The target is a putative haloalkanoic acid dehalogenase (AFU_orthologue AFUA_6G14460) from leotiomyceta.

Target sequence: MSLSSYRLLTFDVYGTLVDWESGIIAALQPSLQKNPANNPTRSQILHAYHVLEKDQQSKTPSMLYHEVLATIHAPLCRDLDLPPPTEQESKAFGESIGFWPAFPDTVAALRRLKKKYKLVVLSNVDKESFAKTNAGSLEGFEFDLVLTAQDIGSYKPDLRNFEYMLSAVKKKFGVEKDQVLQTAQSQFHDHQPAKKVGIKSVWIVRPGAIMGNVEENVFDWKFETLGEMADAVESEAAALSVIMKYGSKQQGSELDTQRRWEELSGELGNALLIVSTETDPGWTGIRPGIGNIILGE

Starting minibinder sequence: GMTILQLGILLIRLATRYLAILDSGDDSPENQAELARLERQMDAVAEQFVQRVEQRRASRASGTKTPLDAADDADDEEVERRR

In silico complex, binder last:
């Protein structure tokens, strides 16, 4: 129903918390520099990468993710007309995952969301690769539970990954399925299978992302960034505190209290929409003076 | 006068700051004074908010539309554009 009614968020990492697309492009720079006359586009690189990654994972479903990356590095260079890498260069490419950058909002938003929710990773990588990313780009952020494809024995969008996660969070936290939100960028890996198992989901769009979307986009909430989701959660909590303070605690009969609740909830819902969609609520923005009224007191 | 939407936005922003101070765990005299100030501001704004909602309902029932009612209608249209 509302974001505040849930107890636990699951997170996809690469594409949702970590900008893997920029990470791959940066990791490929040493190879690109060897053939500056061939200048493949960002889209060409990422699509070639995706084809090779998907094929390799299909052939070797138990291969660790950093080994998948190292294995596909030479074929990727070949497909992009780049010189073949050495074995050591391919190992470095596979290990680059720890340096793939977090999105600018990620770590701050995770800290804000941790105040409200249990935070659980559900990712298609191996334990070691996630540990490198966590220690690096995620600044050592402490999740309540980390579930990798290595832990589970299968890859999203396989429903077993979601069933494993639901069993684990129920066992560890006493959290039921109707209290879980899947939080992800990828429609194919996350939102479509979440719908099939009956989990509500939050689509983190990440504008500018080339990969991850499909023909039909499914979601229950939609935000461009994780920071915007954190803003919405905090604004909802604020709206609820107003309703509780002024809807039920003001002097009056039960009927007066219920009427105030209905009035405040409806009109605050509209205000909540505006606050949740503003990227900069500053005093000189679209609505100059509202921010000044609050801050100028 | 402020519209219903403007009063609602102000209430949410005041409550957001109030909760942030509570969640900080910092019980300094400065924060306690700020909490008290925010409570007074929220009380005043909430009173205006409820009063404005009642005034708009009365205007609709009587068929008498004020300039502030027109501003509320414009705000409702903006909200619908964002949905």
């Amino acid at each position: 129903m509302s974001l505040s009614s849930y107890r636990l968020l699951t997170f996809d990492v690469y594409g949702t918390l970590v900008d893997w697309e920029s990470g791959i492009i940066a990791a490929l720079q040493p190879s690109l520099q060897k053939n500056p006359a061939n200048n493949p586009t960002r889209s060409q690189i990422l699509h070639a990468y995706h084809v090779l990654e998907k094929d390799q994972q299909s052939k070797t479903p138990s291969m660790l993710y950093h080994e998948v990356l190292a294995t596909i590095h030479a074929p990727l260079c070949r497909d992009l007309d780049l010189p073949p890498p050495t074995e050591q260069e391919s190992k470095a490419f596979g290990e680059s995952i720890g340096f793939w950058p977090a999105f600018p909002d990620t770590v701050a938003a995770l800290r804000r969301l941790k105040k409200k929710y249990k935070l659980v990773v559900l990712s298609n990588v191996d334990k070691e690769s996630f540990a490198k990313t966590n220690a690096g780009s995620l600044e050592g952020f402490e999740f309540d539970l980390v579930l990798t494809a290595q832990d589970i024995g299968s890859y999203k969008p396989d429903l077993r990954n979601f069933e494993y996660m639901l069993s684990a969070v129920k066992k560890k936290f006493g959290v039921e399925k109707d209290q879980v939100l899947q939080t992800a960028q990828s429609q194919f890996h996350d939102h479509q299978p979440a719908k099939k198992v009956g989990i509500k989901s939050v689509w983190i769009v990440r504008p500018g992302a080339i990969m991850g979307n499909v023909e039909e986009n499914v979601f229950d909430w939609k935000f461009e960034t994780l920071g915007e989701m954190a803003d919405a959660v905090e604004s909802e909590a604020a709206a609820l505190s107003v309703i509780m303070k002024y809807g039920s605690k003001q002097q009056g009969s039960e009927l007066d209290t219920q009427r105030r609740w209905e009035e405040l909830s409806g009109e605050l819902g509209n205000a909540l929409l505006i606050v949740s969609t503003e990227t900069d609520p500053g005093w000189t923005g679209i609505r100059p003076g509202i921010g000044n009224i609050i801050l100028g007191e | 006068g402020m519209t219903i939407l403007q009063l609602g936005i102000l209430l949410i922003r005041l409550a957001t700051r109030y909760l942030a101070i509570l969640d900080s765990g910092d019980d300094s005299p400065e924060n306690q004074a700020e909490l008290a100030r925010l409570e007074r501001q929220m009380d005043a704004v909430a009173e205006q908010f409820v009063q404005r909602v009642e005034q708009r309902r009365a205007s609709r029932a009587s068929g008498t539309k004020t300039p502030l009612d027109a501003a509320d209608d414009a705000d409702d249209e903006e909200v619908e554009r964002r949905r």

All structures and binding effects here are computed estimates, untested by experiment.

## Variant 1

Ala46Lys + Glu78Arg leaves the binder's predicted hold looser than that of the starting design, which remains the reference. Binder Ala46, in helix 2, rests against target Tyr246. Lysine reaches instead to target Ile243 and Gly247, and the binder shifts. Position 78 makes no lasting contact either way, so bulk or charge at 46 is the likelier cause.

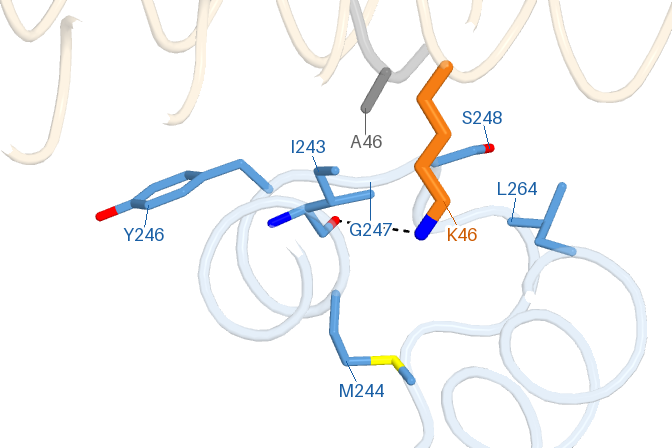
Ala46Lys near target Ile243, Tyr246 and Gly247, with the old side chain gray, the new one orange and target residues blue. These views use one predicted model apiece and draw its polar contacts as dashes; the description keeps to bonds found in a majority of the models.

## Variant 2

Binding-wise, Leu5Phe + Arg37Lys + Met42Tyr is predicted to be severely impaired. In helix 1, Phe5 keeps leucine's partners and adds target Trp283. Binder Tyr42 leaves target Tyr246 for Ala239 and Val242, while position 37 loses a marginal contact. Binder Ile9 and Val79 both lose target Ile274, so the larger rings may disturb existing packing.

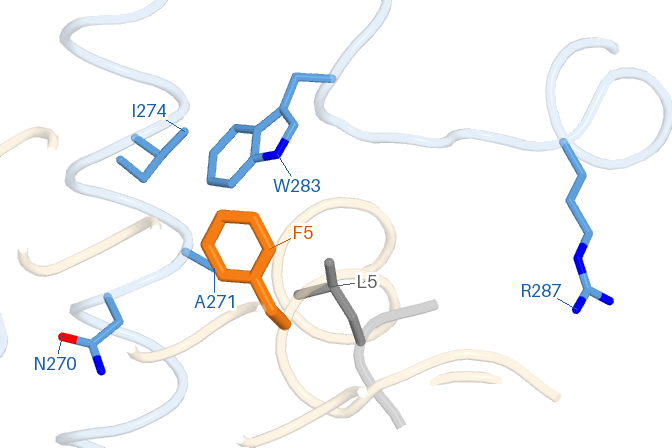
Leu5Phe beside target Asn270, Ala271, Ile274 and Trp283.

## Variant 3

Predicted affinity for Arg13Trp + Met42Val + Ala46Met + Arg82Asn declines from the reference. Replacing the arginines removes a salt bridge from 13 to target Glu278 and a hydrogen bond from 82 to target Thr277. Binder Val42 keeps target Tyr246, but Met46 moves to Gly247 and Gln250 as the pose changes. Both lost polar bonds and altered packing could contribute.

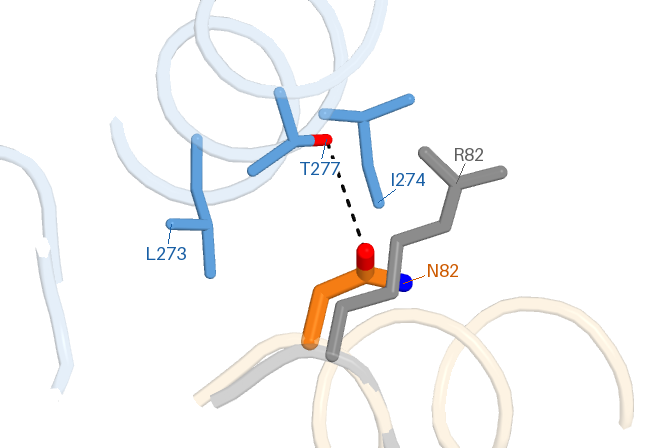
Arg82Asn near target Leu273, Ile274 and Thr277, with the old binder overlaid on the new pose.

## Variant 4

Gly8Gln + Leu10Phe + Ile12Val + Ala46Leu leaves the modeled hold far looser. The binder cannot be placed reliably, so its new contacts are unknown. In the reference, Ile12 fills a hydrophobic patch including target Leu268, Ala271, Leu272 and Val275. Valine may underfill it, though any of the three enlarged side chains could also interfere.

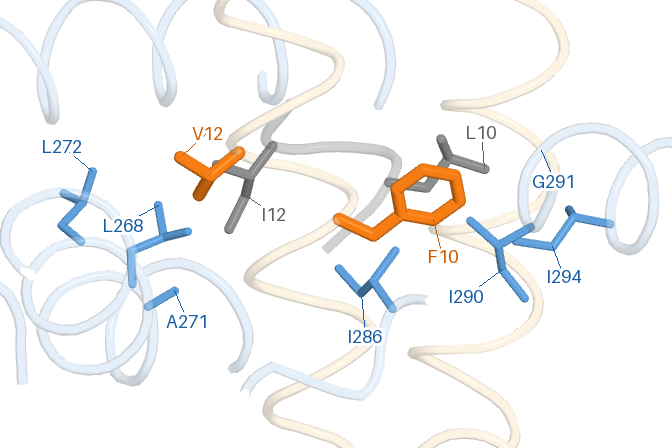
Ile12Val and Leu10Phe with target Leu268, Ala271, Leu272 and Ile294.

## Variant 5

In binding terms, Gln41Glu + Asp43Asn is computed to be impaired. Binder Asp43 lies against target Tyr246 and hydrogen-bonds to it, whereas asparagine contacts target Lys249 in a displaced pose. Position 41 loses only a glancing contact with target Glu297, which suggests that the Tyr246 anchor is the more important loss.

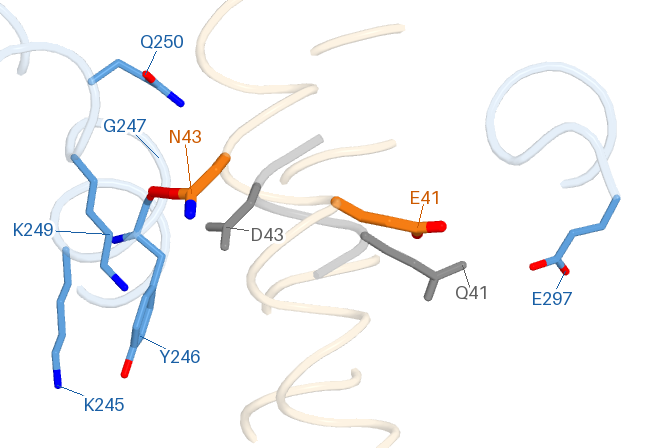
Asp43Asn and Gln41Glu with target Tyr246, Lys249 and Glu297.

## Variant 6

Expected affinity for Phe49Leu + Glu54Tyr + Arg57His improves, making this the new reference. All three sit in helix 2. Position 49 trades target Leu264, Glu267 and Leu268 for Ile243, and the previously unengaged position 54 now meets target Gln250 and Arg260. Binder His57 hydrogen-bonds to Arg260, giving up a salt bridge to target Glu263 but removing a positive charge near target Arg259. A better match to these two arginines plausibly explains the gain.

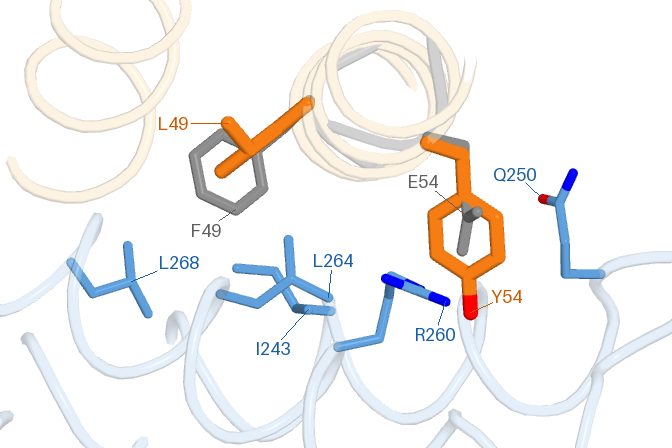
Phe49Leu and Glu54Tyr with target Ile243, Gln250, Arg260 and Leu264, the old binder overlaid on the new pose.

## Variant 7

Arg37Tyr + Glu78Pro loosens the predicted hold relative to the new reference. Binder position 37 only grazes the target with either side chain. Glu78 now touches target Trp283, and proline loses that contact. Lacking a backbone NH, proline may also distort helix 3, consistent with the binder's shifted placement.

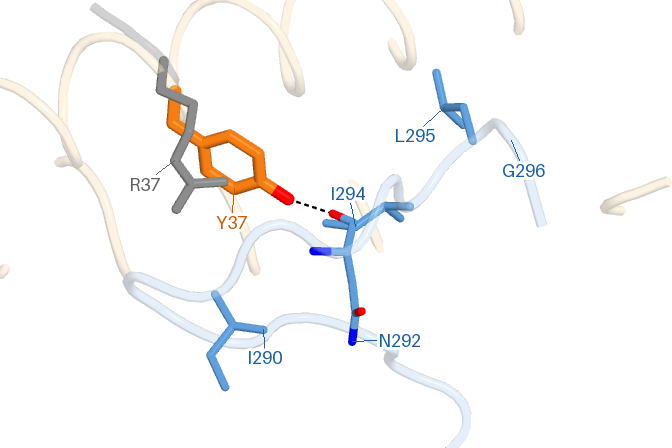
Arg37Tyr near target Ile290, Asn292, Ile294 and Leu295.

## Variant 8

Modeled binding of Gly8Ile + Arg37Phe + Glu47Tyr is impaired. Binder Ile8 presses against target Glu267, Leu268 and Ala271, where glycine made little contact. Phe37 stays peripheral, and Tyr47 retains target Tyr246. The contacts offer no clear explanation, though helix 1 may need a small residue at 8 to sit close.

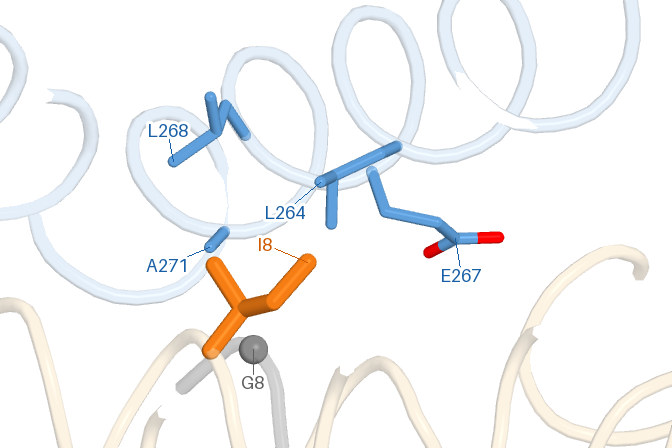
Gly8Ile facing target Glu267, Leu268 and Ala271.

## Variant 9

Computed affinity for Ala15Val + Arg82Lys shows no real departure from the reference, so neither is kept. Binder Val15 adds target Ala238 and Ala239 to its Ser235 contact. Lys82 retains target Ile274 but loses arginine's bonds to Thr277 and Glu278. The effects may cancel, or both may be small.

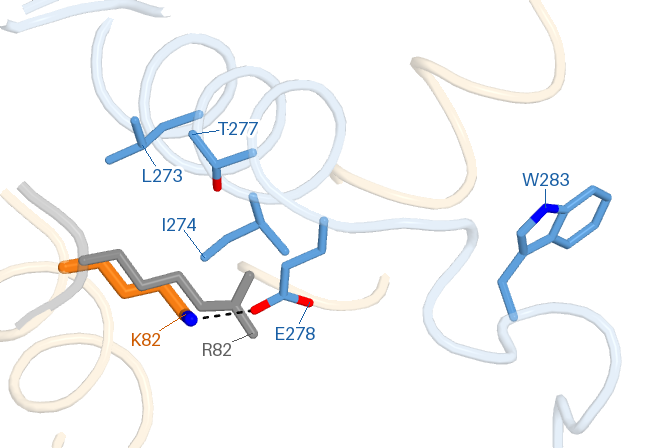
Arg82Lys beside target Ile274, Thr277 and Glu278.

## Variant 10

Leu10Pro + Val79Lys + Arg82Lys leaves the expected hold much looser. Binder Pro10 nearly loses target Ile290 and probably disrupts helix 1. In helix 3, Lys79 hydrogen-bonds to target Asn270 but gives up hydrophobic contact with Ile274, while Lys82 disengages. The pose moves, perhaps because two helices are compromised together.

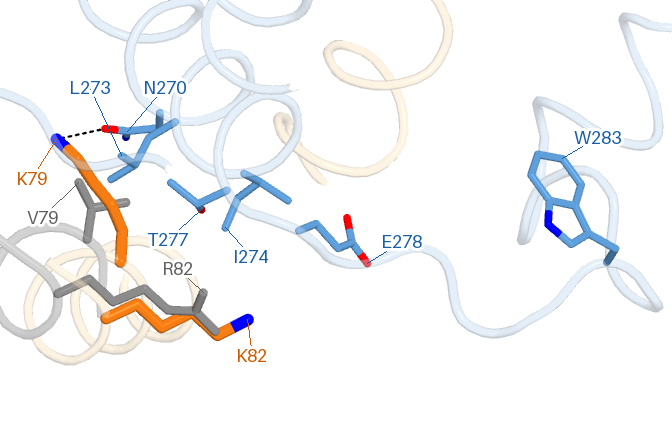
Arg82Lys and Val79Lys with target Asn270, Ile274 and Thr277.

## Variant 11

Binding-wise, Gln6Leu + Glu47Gln is predicted to be essentially unchanged, and the reference stays. Binder Leu6 picks up target Ile290 as Leu10 loses it, possibly an even exchange. Gln47 lies on target Tyr246 just as glutamate does, suggesting that this contact needs no charge.

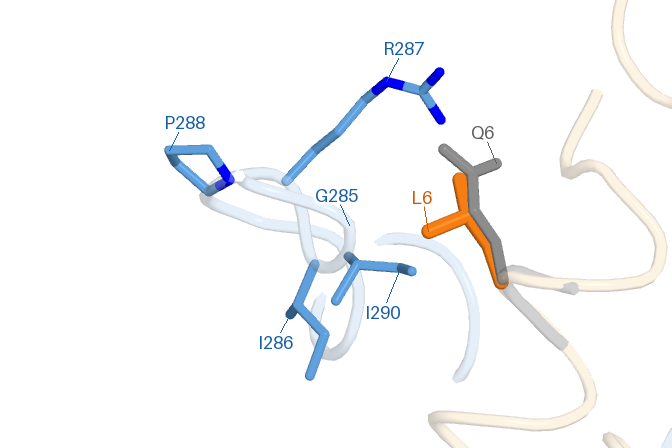
Gln6Leu near target Ile286 and Ile290.

## Variant 12

Predicted affinity for Leu5Phe + Leu49Ile declines sharply. Binder Ile49 keeps target Ile243, and Phe5 again adds target Trp283 while binder Ile9 loses target Ile274. This echo of variant 2 suggests that phenylalanine crowds the site, although neither variant tests it alone.

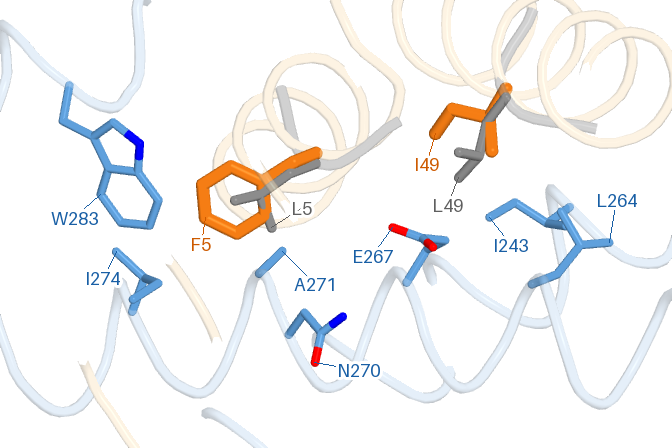
Leu5Phe and Leu49Ile with target Ile243, Ile274 and Trp283.

## Variant 13

Gln41Leu + Asp43Asn + Leu49Arg + Arg82Glu leaves the computed hold far looser. No dependable pose emerges, so only the old contacts offer clues. Binder Gln41 touches target Leu295, while Asp43 and Arg82 form salt bridges to target Lys245 and Glu278. The substitutions would neutralize the first pairing, make the second repulsive and put a charge against hydrophobic target Ile243.

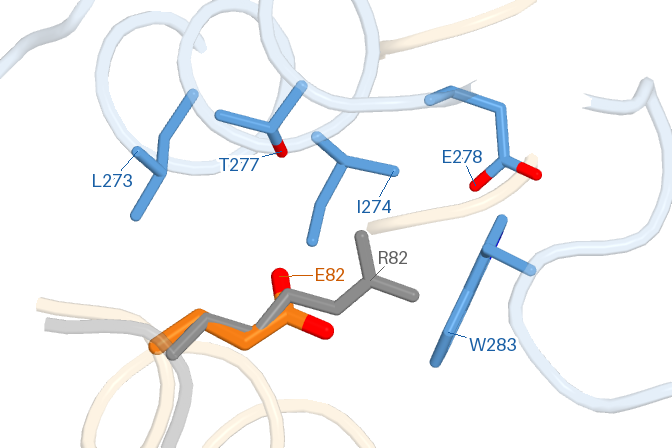
Arg82Glu near target Thr277 and Glu278, with the variant overlaid on the earlier design's pose.

## Variant 14

Modeled binding of Glu47Met + Leu49Phe + Val50Ile + Tyr54Glu is improved, and this becomes the reference. Restored Phe49 keeps target Ile243 and regains Leu264, Glu267 and Leu268. Binder Ile50 adds target Ile243 to its Tyr246 and Leu264 contacts, and Met47 stays on Tyr246. Restored Glu54 forms a salt bridge with target Arg260, which binder His57 releases.

Fuller hydrophobic packing and complementary charge probably both help. Only His57 survives from variant 6, a reminder that a successful combination need not have the best residue at each position.

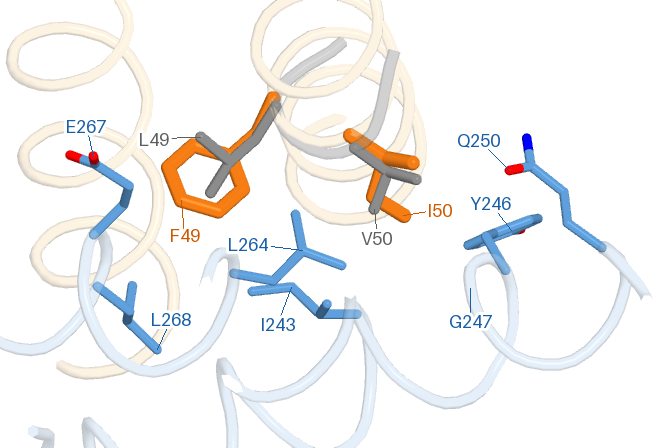
Val50Ile and Leu49Phe with target Ile243, Tyr246, Leu264 and Leu268.

## Variant 15

Expected affinity for Ile9Thr + Asp76Met improves over the reference, and both are kept. Binder Thr9, branched like isoleucine, retains target Ala271, Ile274 and Val275. In helix 3, Met76 only brushes target Glu267 and Asn270, but it removes a negative charge close to Glu267. Reduced repulsion is a plausible cause, though the two substitutions are not tested separately.

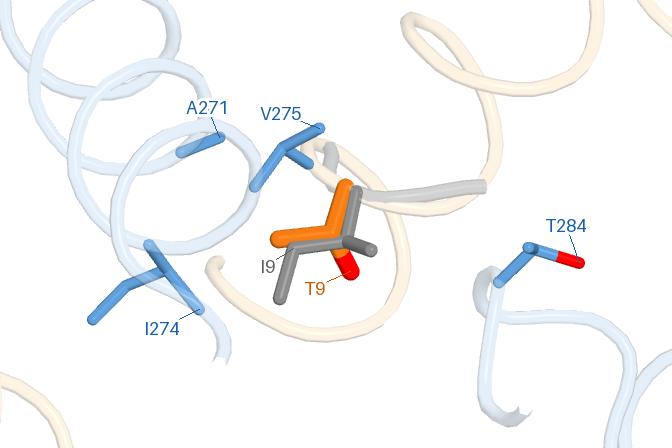
Ile9Thr beside target Ala271, Ile274 and Val275.

## What the predictions favor

Variant 15 is the best design overall, predicted to bind far better than the start, with a confidently modeled interface. It carries Ile9Thr + Glu47Met + Val50Ile + Arg57His + Asp76Met.

Final sequence: GMTILQLGTLLIRLATRYLAILDSGDDSPENQAELARLERQMDAVAMQFIQRVEQRHASRASGTKTPLDAADDADMEEVERRR

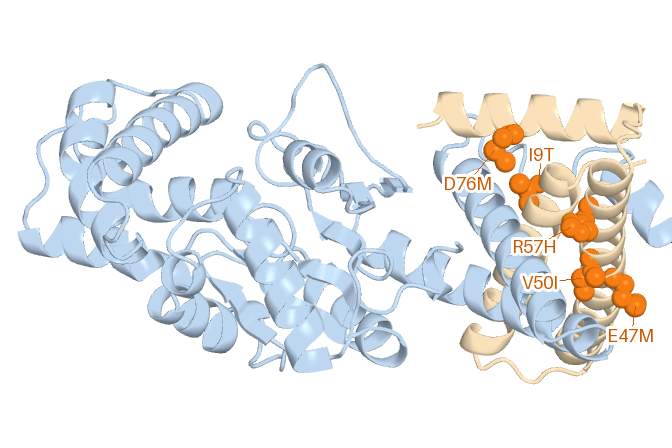
The final complex, with the target pale blue, the binder pale orange and side chains that differ from the start as orange spheres.

The predictions favor a largely hydrophobic center. Binder Leu5, Thr9 and Ile12 cover the target helix around Ala271, Ile274 and Val275, joined by Val79 from helix 3. On helix 2, aromatic Phe49 and aliphatic Ile50 and Met47 cover the patch formed by target Ile243, Tyr246 and Leu264.

Around that center, they favor matched polar groups: binder Asp43 with target Lys245 and Tyr246, Glu54 with target Arg259 and Arg260, Arg56 with target Glu263 and Glu267, Arg13 with target Glu278, and Arg82 with target Thr277.

They appear to disfavor positive charge at binder position 57, negative charge at 76, larger residues at 5, 8 and 46, asparagine at 43 and proline within helices. Each of these lessons is inferred from combined substitutions, so none is established for a single position alone.